The starting design is a 63-residue helical minibinder that lays its second helix across an 8-oxo-dGTP diphosphatase from the Terrabacteria group, with its first and third helices touching at the margins. All structures here are modelled, so every effect on binding is a prediction rather than a measurement.

Target sequence: MKAINVVGAVIQNEQGEILCALRSSTMSMPNLWEFPGGKIKEGEAPEEALVREIQEELGCRLQVGELVANIVHEYPTIKVRLLTYHAKIIEGEPKALEHAELRWVSKDHLTSIEWAPADLPTVARVVE

Starting binder sequence: QLTGNEYLQLALNKVGEEDRPIAKMFFDFLDKAVGKDMTDDEKEEIFKMAFDATIAYLKAKHQ

The predicted pose of the binder on its target:
């Protein structure tokens, strides 16, 4: 059985807004909003993976905080895990280097945009 | 060689309407694993895993 482990960042600014990233047209499921992040590499800690992915995707340096969600789906042929973390940008300004758009969204409006299905449990926890 | 969207469409064509959200969930998770530093073969392997997961789910559900 194959295992895929992914991290995502719930990045909050000083105004309490959450950074949301719009998937590009090159994805299998484009034009949905997601928390930025990516695959954890072999031998890499989840927080280390998140810092690396955010530098690659947004061009900024991230401080990783507490776990928001640990979502596991086990299927007959594959196990997938999404670990999402609270986070803050500590250096630089985020740029849409791999996404179609970046948007700062208040918590009150997070449910008004169309999320990738895998991110919905994290959204629910953020808006609680 | 097939794209991620082509694999998704093949999966959606295999499932009934009630199972389309599950198929989309598999592809959603595995889209998150695709990186720009991956080769086309590595990307296709990820999309094939999502397709295979959809087929395995259907077999388990319809036993």
């Amino acid at each position: 059985m194959k295992a895929i482990n992914v991290v995502g960042a719930v990045i909050q600014n000083e105004q309490g807004e959450i950074l949301c990233a719009l998937r590009s047209s090159t994805m299998s499921m484009p034009n949905l909003w997601e928390f930025p992040g990516g695959k954890i590499k072999e031998g890499e800690a989840p927080e280390e993976a998140l810092v690396r992915e955010i530098q690659e995707e947004l061009g900024c340096r991230l401080q990783v905080g507490e776990l928001v969600a640990n979502i596991v789906h086990e299927y007959p042929t594959i196990k997938v895990r999404l670990l999402t973390y609270h986070a803050k940008i500590i250096e630089g300004e985020p740029k849409a280097l791999e996404h179609a758009e970046l948007r700062w969204v208040s918590k009150d409006h997070l449910t008004s945009i169309e999320w990738a299905p895998a991110d919905l449990p994290t959204v629910a926890r953020v808006v609680e | 060689q097939l794209t991620g969207n082509e694999y998704l469409q093949l999966a959606l064509n295999k499932v009934g309407e009630e199972d389309r959200p599950i198929a989309k969930m598999f592809f959603d998770f595995l889209d998150k694993a695709v990186g720009k530093d991956m080769t086309d073969d590595e990307k296709e392997e990820i999309f094939k895993m999502a397709f295979d997961a959809t087929i395995a789910y259907l077999k388990a559900k319809h036993q």

On helix 2, binder D28 and D31 form salt bridges with target R23, while binder K32 pairs with target E34 and D119. Binder F26, F29 and L30 cover a largely hydrophobic target surface made of I4, H73, Y75, I78, V80 and L82. From helix 1, binder N5 hydrogen-bonds to the backbone of target S28, and from helix 3, binder M49 rests against target K2, I4 and I78.

## Design 1: G4N

With G4N in helix 1, the design ranks lower than the start. The glycine only grazes target S28, whereas asparagine packs against it and forms a hydrogen bond. However, binder N5 loses its bond to the S28 backbone, and binder M25 leaves target P117 and A118 for H73. These rearrangements may cost more than the new bond returns.

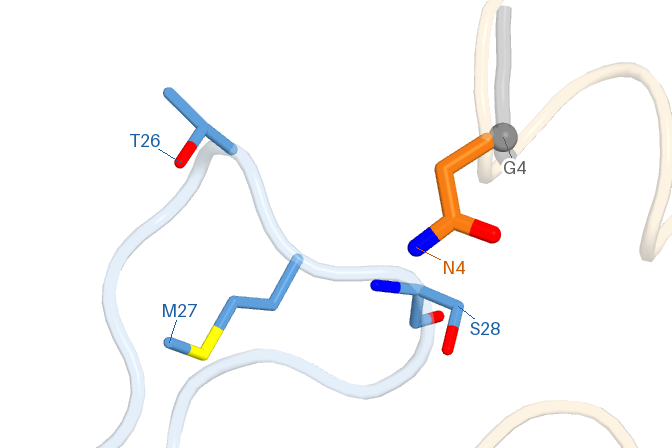
G4N beside target T26, M27 and S28, with the old side chain in gray, the new one in orange and target residues in blue. Only one of the repeated predictions is pictured each time, with dashes for its possible hydrogen bonds; some don't hold up in repeat predictions, and the text doesn't count them.

## Design 2: L8M

The helix 1 substitution L8M is inferior by the score. Leucine lightly brushes target S28 and M29, and the longer methionine settles against M29. Meanwhile, hydrogen bonds from binder N5 to target S28 and from the binder D28 backbone to target R23 disappear, which plausibly outweighs the added packing.

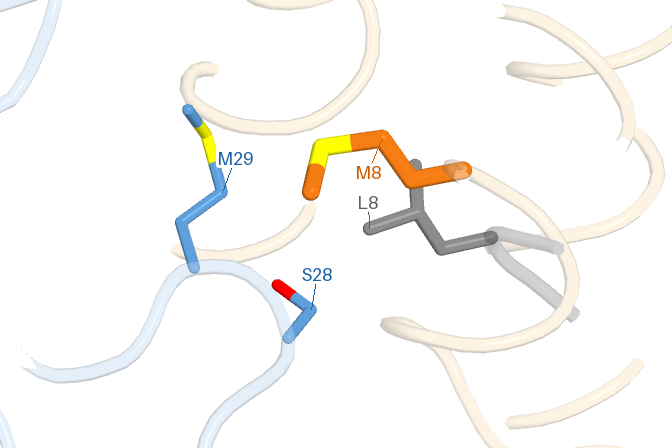
L8M with target S28 and M29.

## Design 3: K36D

K36D, in the loop after helix 2, makes the binder less likely to bind, by the model. Lysine lies against target E98, and aspartate puts a negative charge beside that acidic side chain. Repulsion is a reasonable explanation, although the same N5 and D28 hydrogen bonds are lost from the binder as in the previous design.

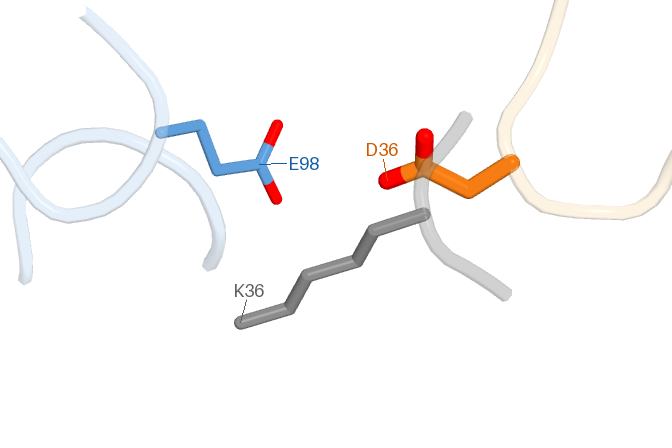
K36D next to target E98.

## Design 4: Y57R

Y57R in helix 3 leaves the ranking essentially unchanged. Tyrosine scarcely reaches target P76, and arginine makes only glancing contact with target Y75 and P76. The position seems too peripheral for this change in chemistry to matter, and the starting design remains the current lead.

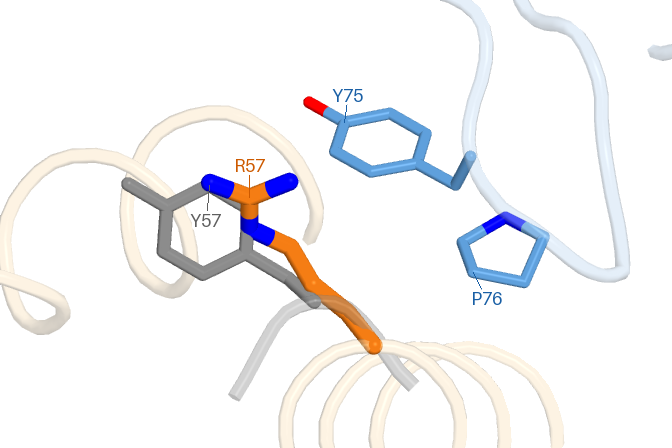
Y57R near target Y75 and P76.

## Design 5: F29M

The design carrying F29M in helix 2 ranks about level with the current lead and is not kept. Phenylalanine contacts target H73, V80, L82 and A118. Methionine retains the first three and exchanges A118 for R81, suggesting that a flexible hydrophobic chain can stand in for the ring.

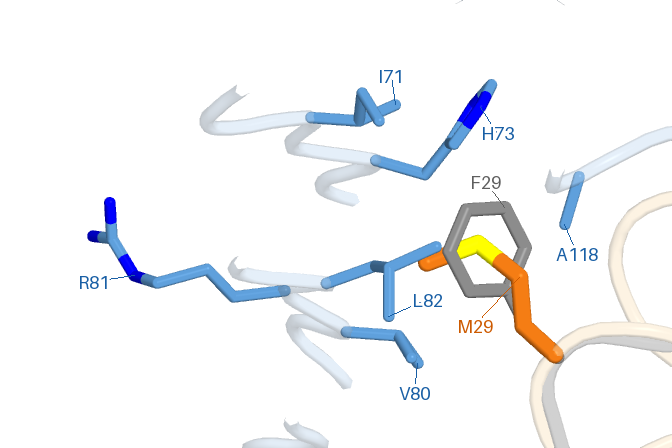
F29M among target H73, V80, R81, L82 and A118.

## Design 6: K32Y

With K32Y in helix 2, the design is far less likely to bind, by the model. Lysine runs along target V6 and L82 and forms salt bridges with E34 and D119, despite the nearby positive charge of target R23. The variant cannot be placed reliably, so its contacts are unknown. A neutral tyrosine would forfeit both salt bridges, and its ring may also be too bulky.

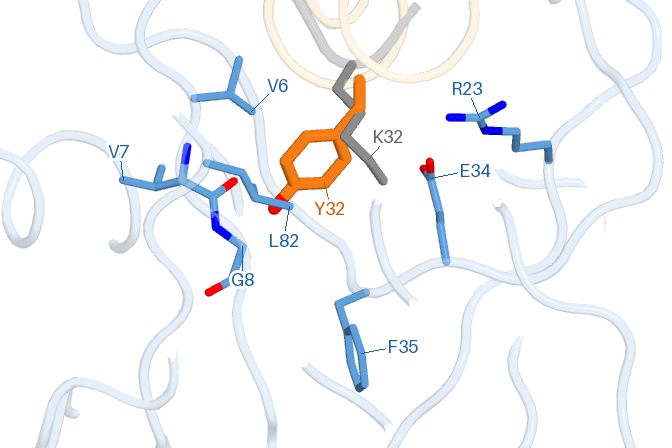
K32Y laid onto the earlier design's pose, with target V6, R23, E34 and L82.

## Design 7: F47Y

F47Y in helix 3 ranks higher and becomes the current lead. Phenylalanine only skims target S28, while tyrosine packs against it. Its hydroxyl may suit this polar loop, though no hydrogen bond is seen. Elsewhere, binder I22, D31 and K32 gain packing with target Y75, R23 and A118, respectively, while binder M25 and A56 lose target P117 and P76. The benefit may therefore be spread across the interface.

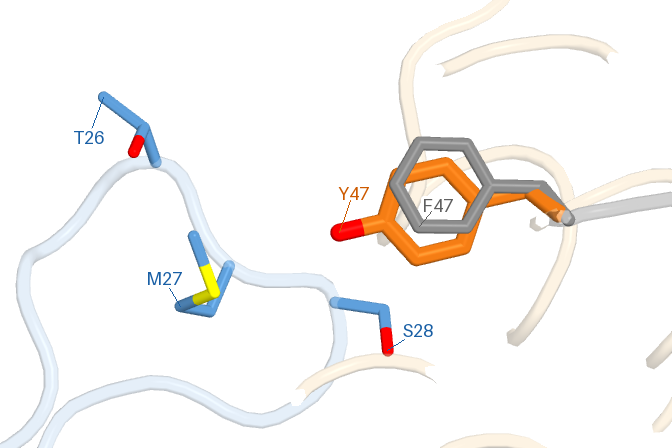
F47Y beside target T26, M27 and S28.

## Design 8: I22L

Added to the F47Y design, I22L is comparable by the score. Both isomers lean on target Y75 from helix 2, and no other contact changes. The branching of this side chain appears to matter little, and isoleucine stays.

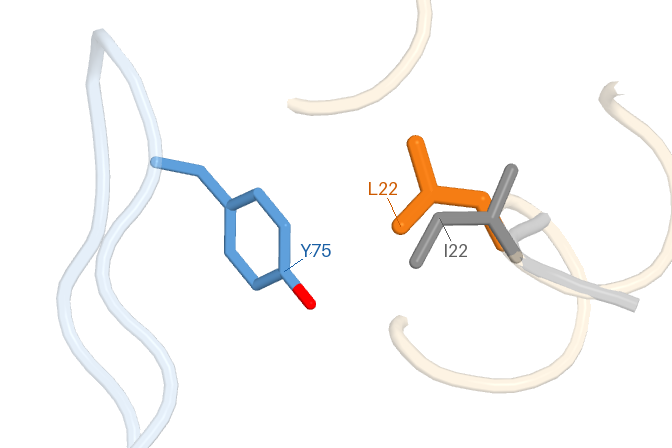
I22L with target Y75.

## Design 9: F29M

F29M, now in the presence of F47Y, is about as likely to bind as the current lead, by the model. Methionine keeps the ring's contacts with target H73, V80 and A118 but not L82. Binder M25 and A56 regain target P117 and P76, while binder I22 loses target Y75. These changes seem to balance, and the substitution is not carried forward.

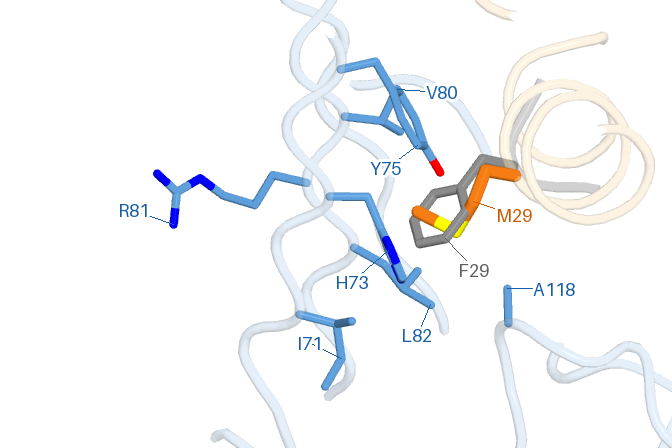
F29M amid target H73, Y75, V80, L82 and A118.

## Design 10: G4Y

G4Y ranks lower than the current lead. Where glycine hardly meets target S28, tyrosine presses against both S28 and M29, and the pose shifts. Some contacts form elsewhere, but binder N5 loses its hydrogen bond, and binder I22 and F27 part from target Y75 and M29. Together with G4N, this suggests that a larger residue here disturbs the seating of helix 1.

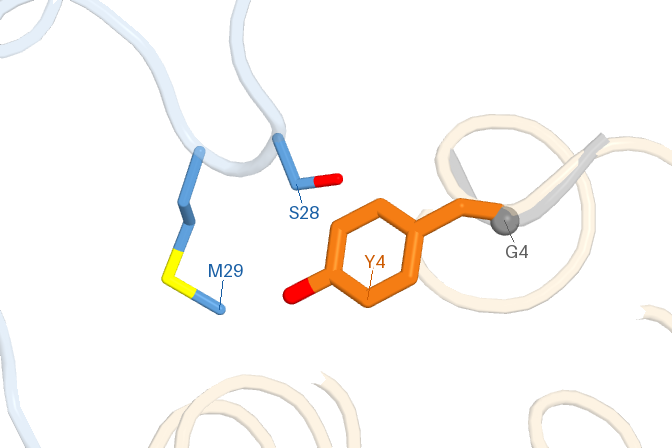
G4Y near target S28 and M29, with the old binder laid onto the new pose.

## Design 11: L8S

By the model, L8S leaves the design less likely to bind. In the current lead, leucine packs against target S28. Serine preserves that contact and adds a hydrogen bond to the S28 backbone, but binder N5 loses its own bond there. Binder D28 and D31 also lose packing with target M29 and R23, so the new bond appears to bring no net gain.

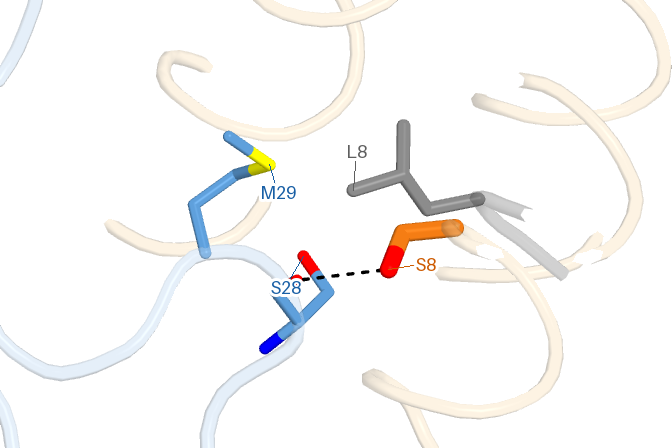
L8S beside target S28 and M29.

## Design 12: E45G

E45G in helix 3 ranks much the same as the current lead and is not retained. Glutamate is only in marginal contact with target K2, and glycine has no consistent partner. Although the original charges are complementary, their loose association apparently contributes little.

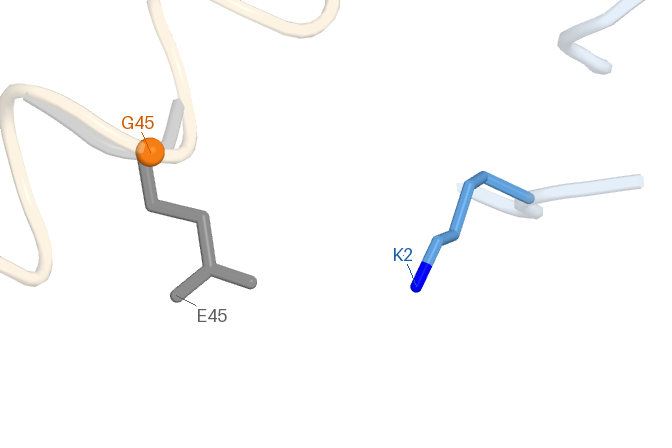
E45G near target K2.

## Design 13: L8V

The L8V design is inferior by the score. Valine keeps leucine's contact with target S28 and adds M29, and binder D37 gains a salt bridge with target K41. Yet the binder loses the same N5, D28 and D31 contacts as with serine. All three replacements of binder L8 lose the N5 hydrogen bond, so leucine may help hold helix 1 in position.

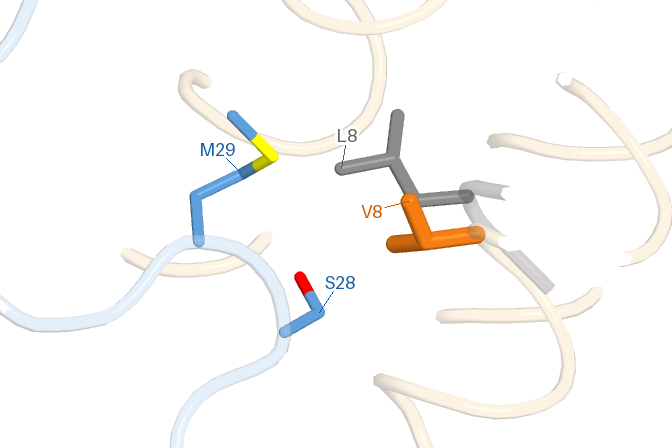
L8V with target S28 and M29.

## Design 14: D28K

Reversing a helix 2 charge with D28K gives a design that ranks far lower. Aspartate forms a salt bridge with target R23, hydrogen-bonds to the backbone of target A118 and nestles against A116 and P117. No dependable pose emerges for the variant. Lysine would presumably repel the arginine, and its side chain cannot accept a hydrogen bond as aspartate does.

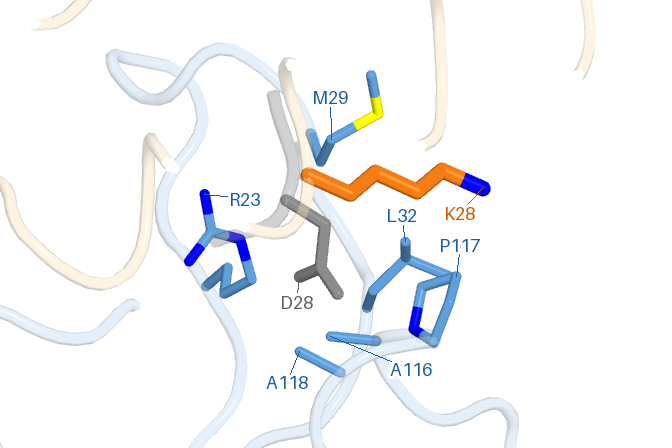
D28K with target R23, M29, A116, P117 and A118.

## Design 15: M49E

M49E in helix 3 is inferior to the current lead by the score. Methionine lies against target K2 and I4, whereas glutamate forms a salt bridge with K2 and loses I4. Binder D31, K32 and V34 also lose some packing. A charge pair at the margin, where water competes for both partners, probably fails to repay these losses.

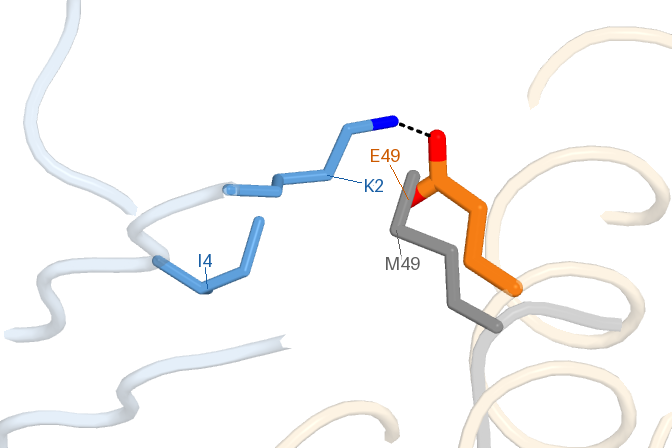
M49E beside target K2 and I4.

## Design 16: K36I

K36I produces no clear change in rank, so lysine stays. Both residues pack against target E98. Lysine's hydrogen bond to the target L97 backbone gives way to one between the isoleucine backbone and E98. Read alongside K36D, this suggests that a positive charge is dispensable here, while a negative one is unwelcome.

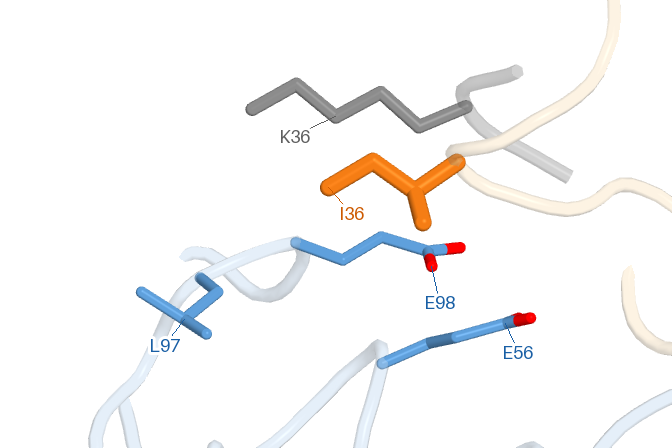
K36I near target E56, L97 and E98.

## Design 17: F26I

With F26I in helix 2, the design is more likely to bind, by the model, and becomes the current lead, retaining F47Y. Phenylalanine contacts target Y75 and I78, and isoleucine only Y75. Binder A53 now meets I78, binder A56 moves from target T77 to P76, and binder M25 regains target P117, although binder F27 loses target M29. The smaller side chain may let helix 3 settle more comfortably on this part of the target.

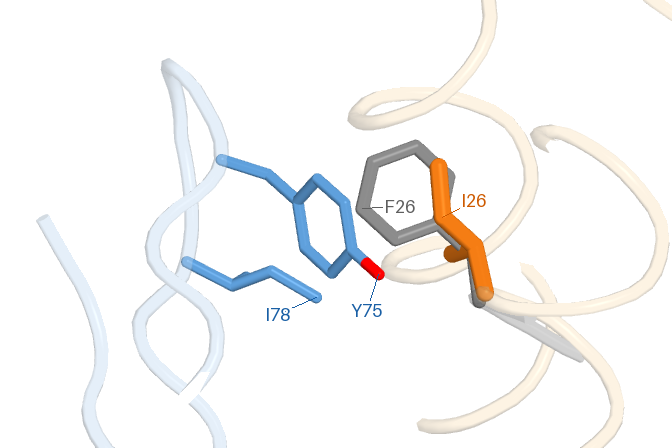
F26I with target Y75 and I78.

## Design 18: F29L

F29L, added to F26I and F47Y, is superior by the score and is kept. Leucine preserves contacts with target H73, V80 and A118, gives up R81 and L82, and gains Y75. Binder M49 also loses target I4. The contacts alone do not explain the improvement. Leucine's compact, branched shape may fit better than phenylalanine or methionine, though methionine is never tested alongside F26I.

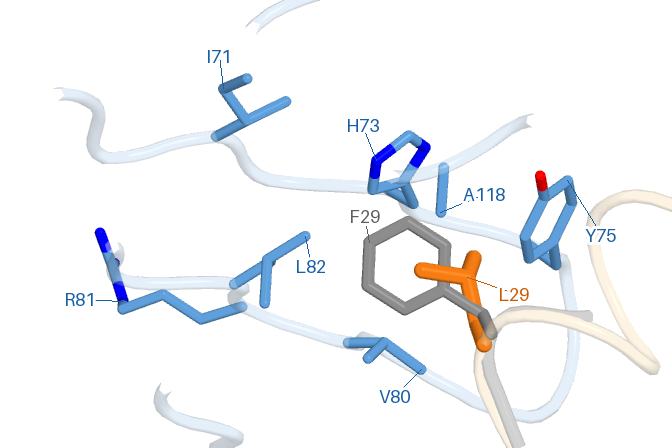
F29L among target H73, Y75, V80, R81, L82 and A118.

## The final design and its interface

The best design overall combines F26I, F29L and F47Y. It ranks far higher than the start, and its interface is predicted with confidence.

Final binder sequence: QLTGNEYLQLALNKVGEEDRPIAKMIFDLLDKAVGKDMTDDEKEEIYKMAFDATIAYLKAKHQ

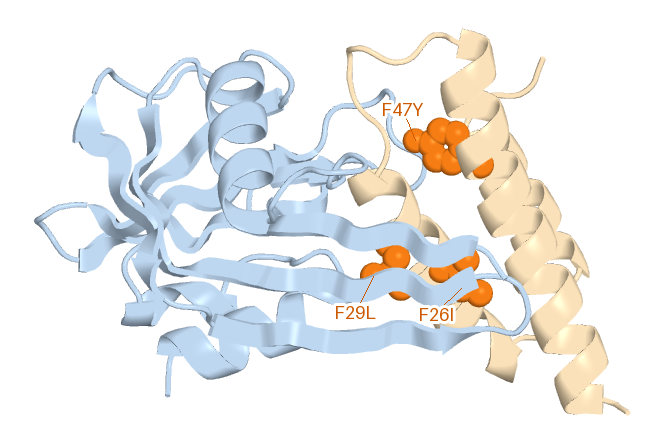
The whole final complex, with the target in pale blue, the binder in pale orange and side chains that differ from the start as orange spheres.

The predictions favor a binder whose second helix matches the target's charges. Binder D28 and D31 engage target R23 and nearby backbone groups, while binder K32 reaches target E34 and D119. The largest losses come from lysine at binder position 28 and tyrosine at 32; the case for D31 rests on its contacts alone. Beside this polar center, the preference is for medium-sized, branched hydrophobic residues: isoleucine at binder position 26 against target Y75, and leucine at 29 against target H73, Y75, V80 and A118.

Around the target's S28 loop, the predictions favor tyrosine at binder position 47, with G4 and L8 retained and the N5 hydrogen bond intact. Binder positions 22, 45 and 57 tolerate the substitutions tried. The changes to avoid are those that disrupt the central salt bridges, enlarge binder position 4, replace the leucine at 8, or place an acidic side chain at 36 or 49.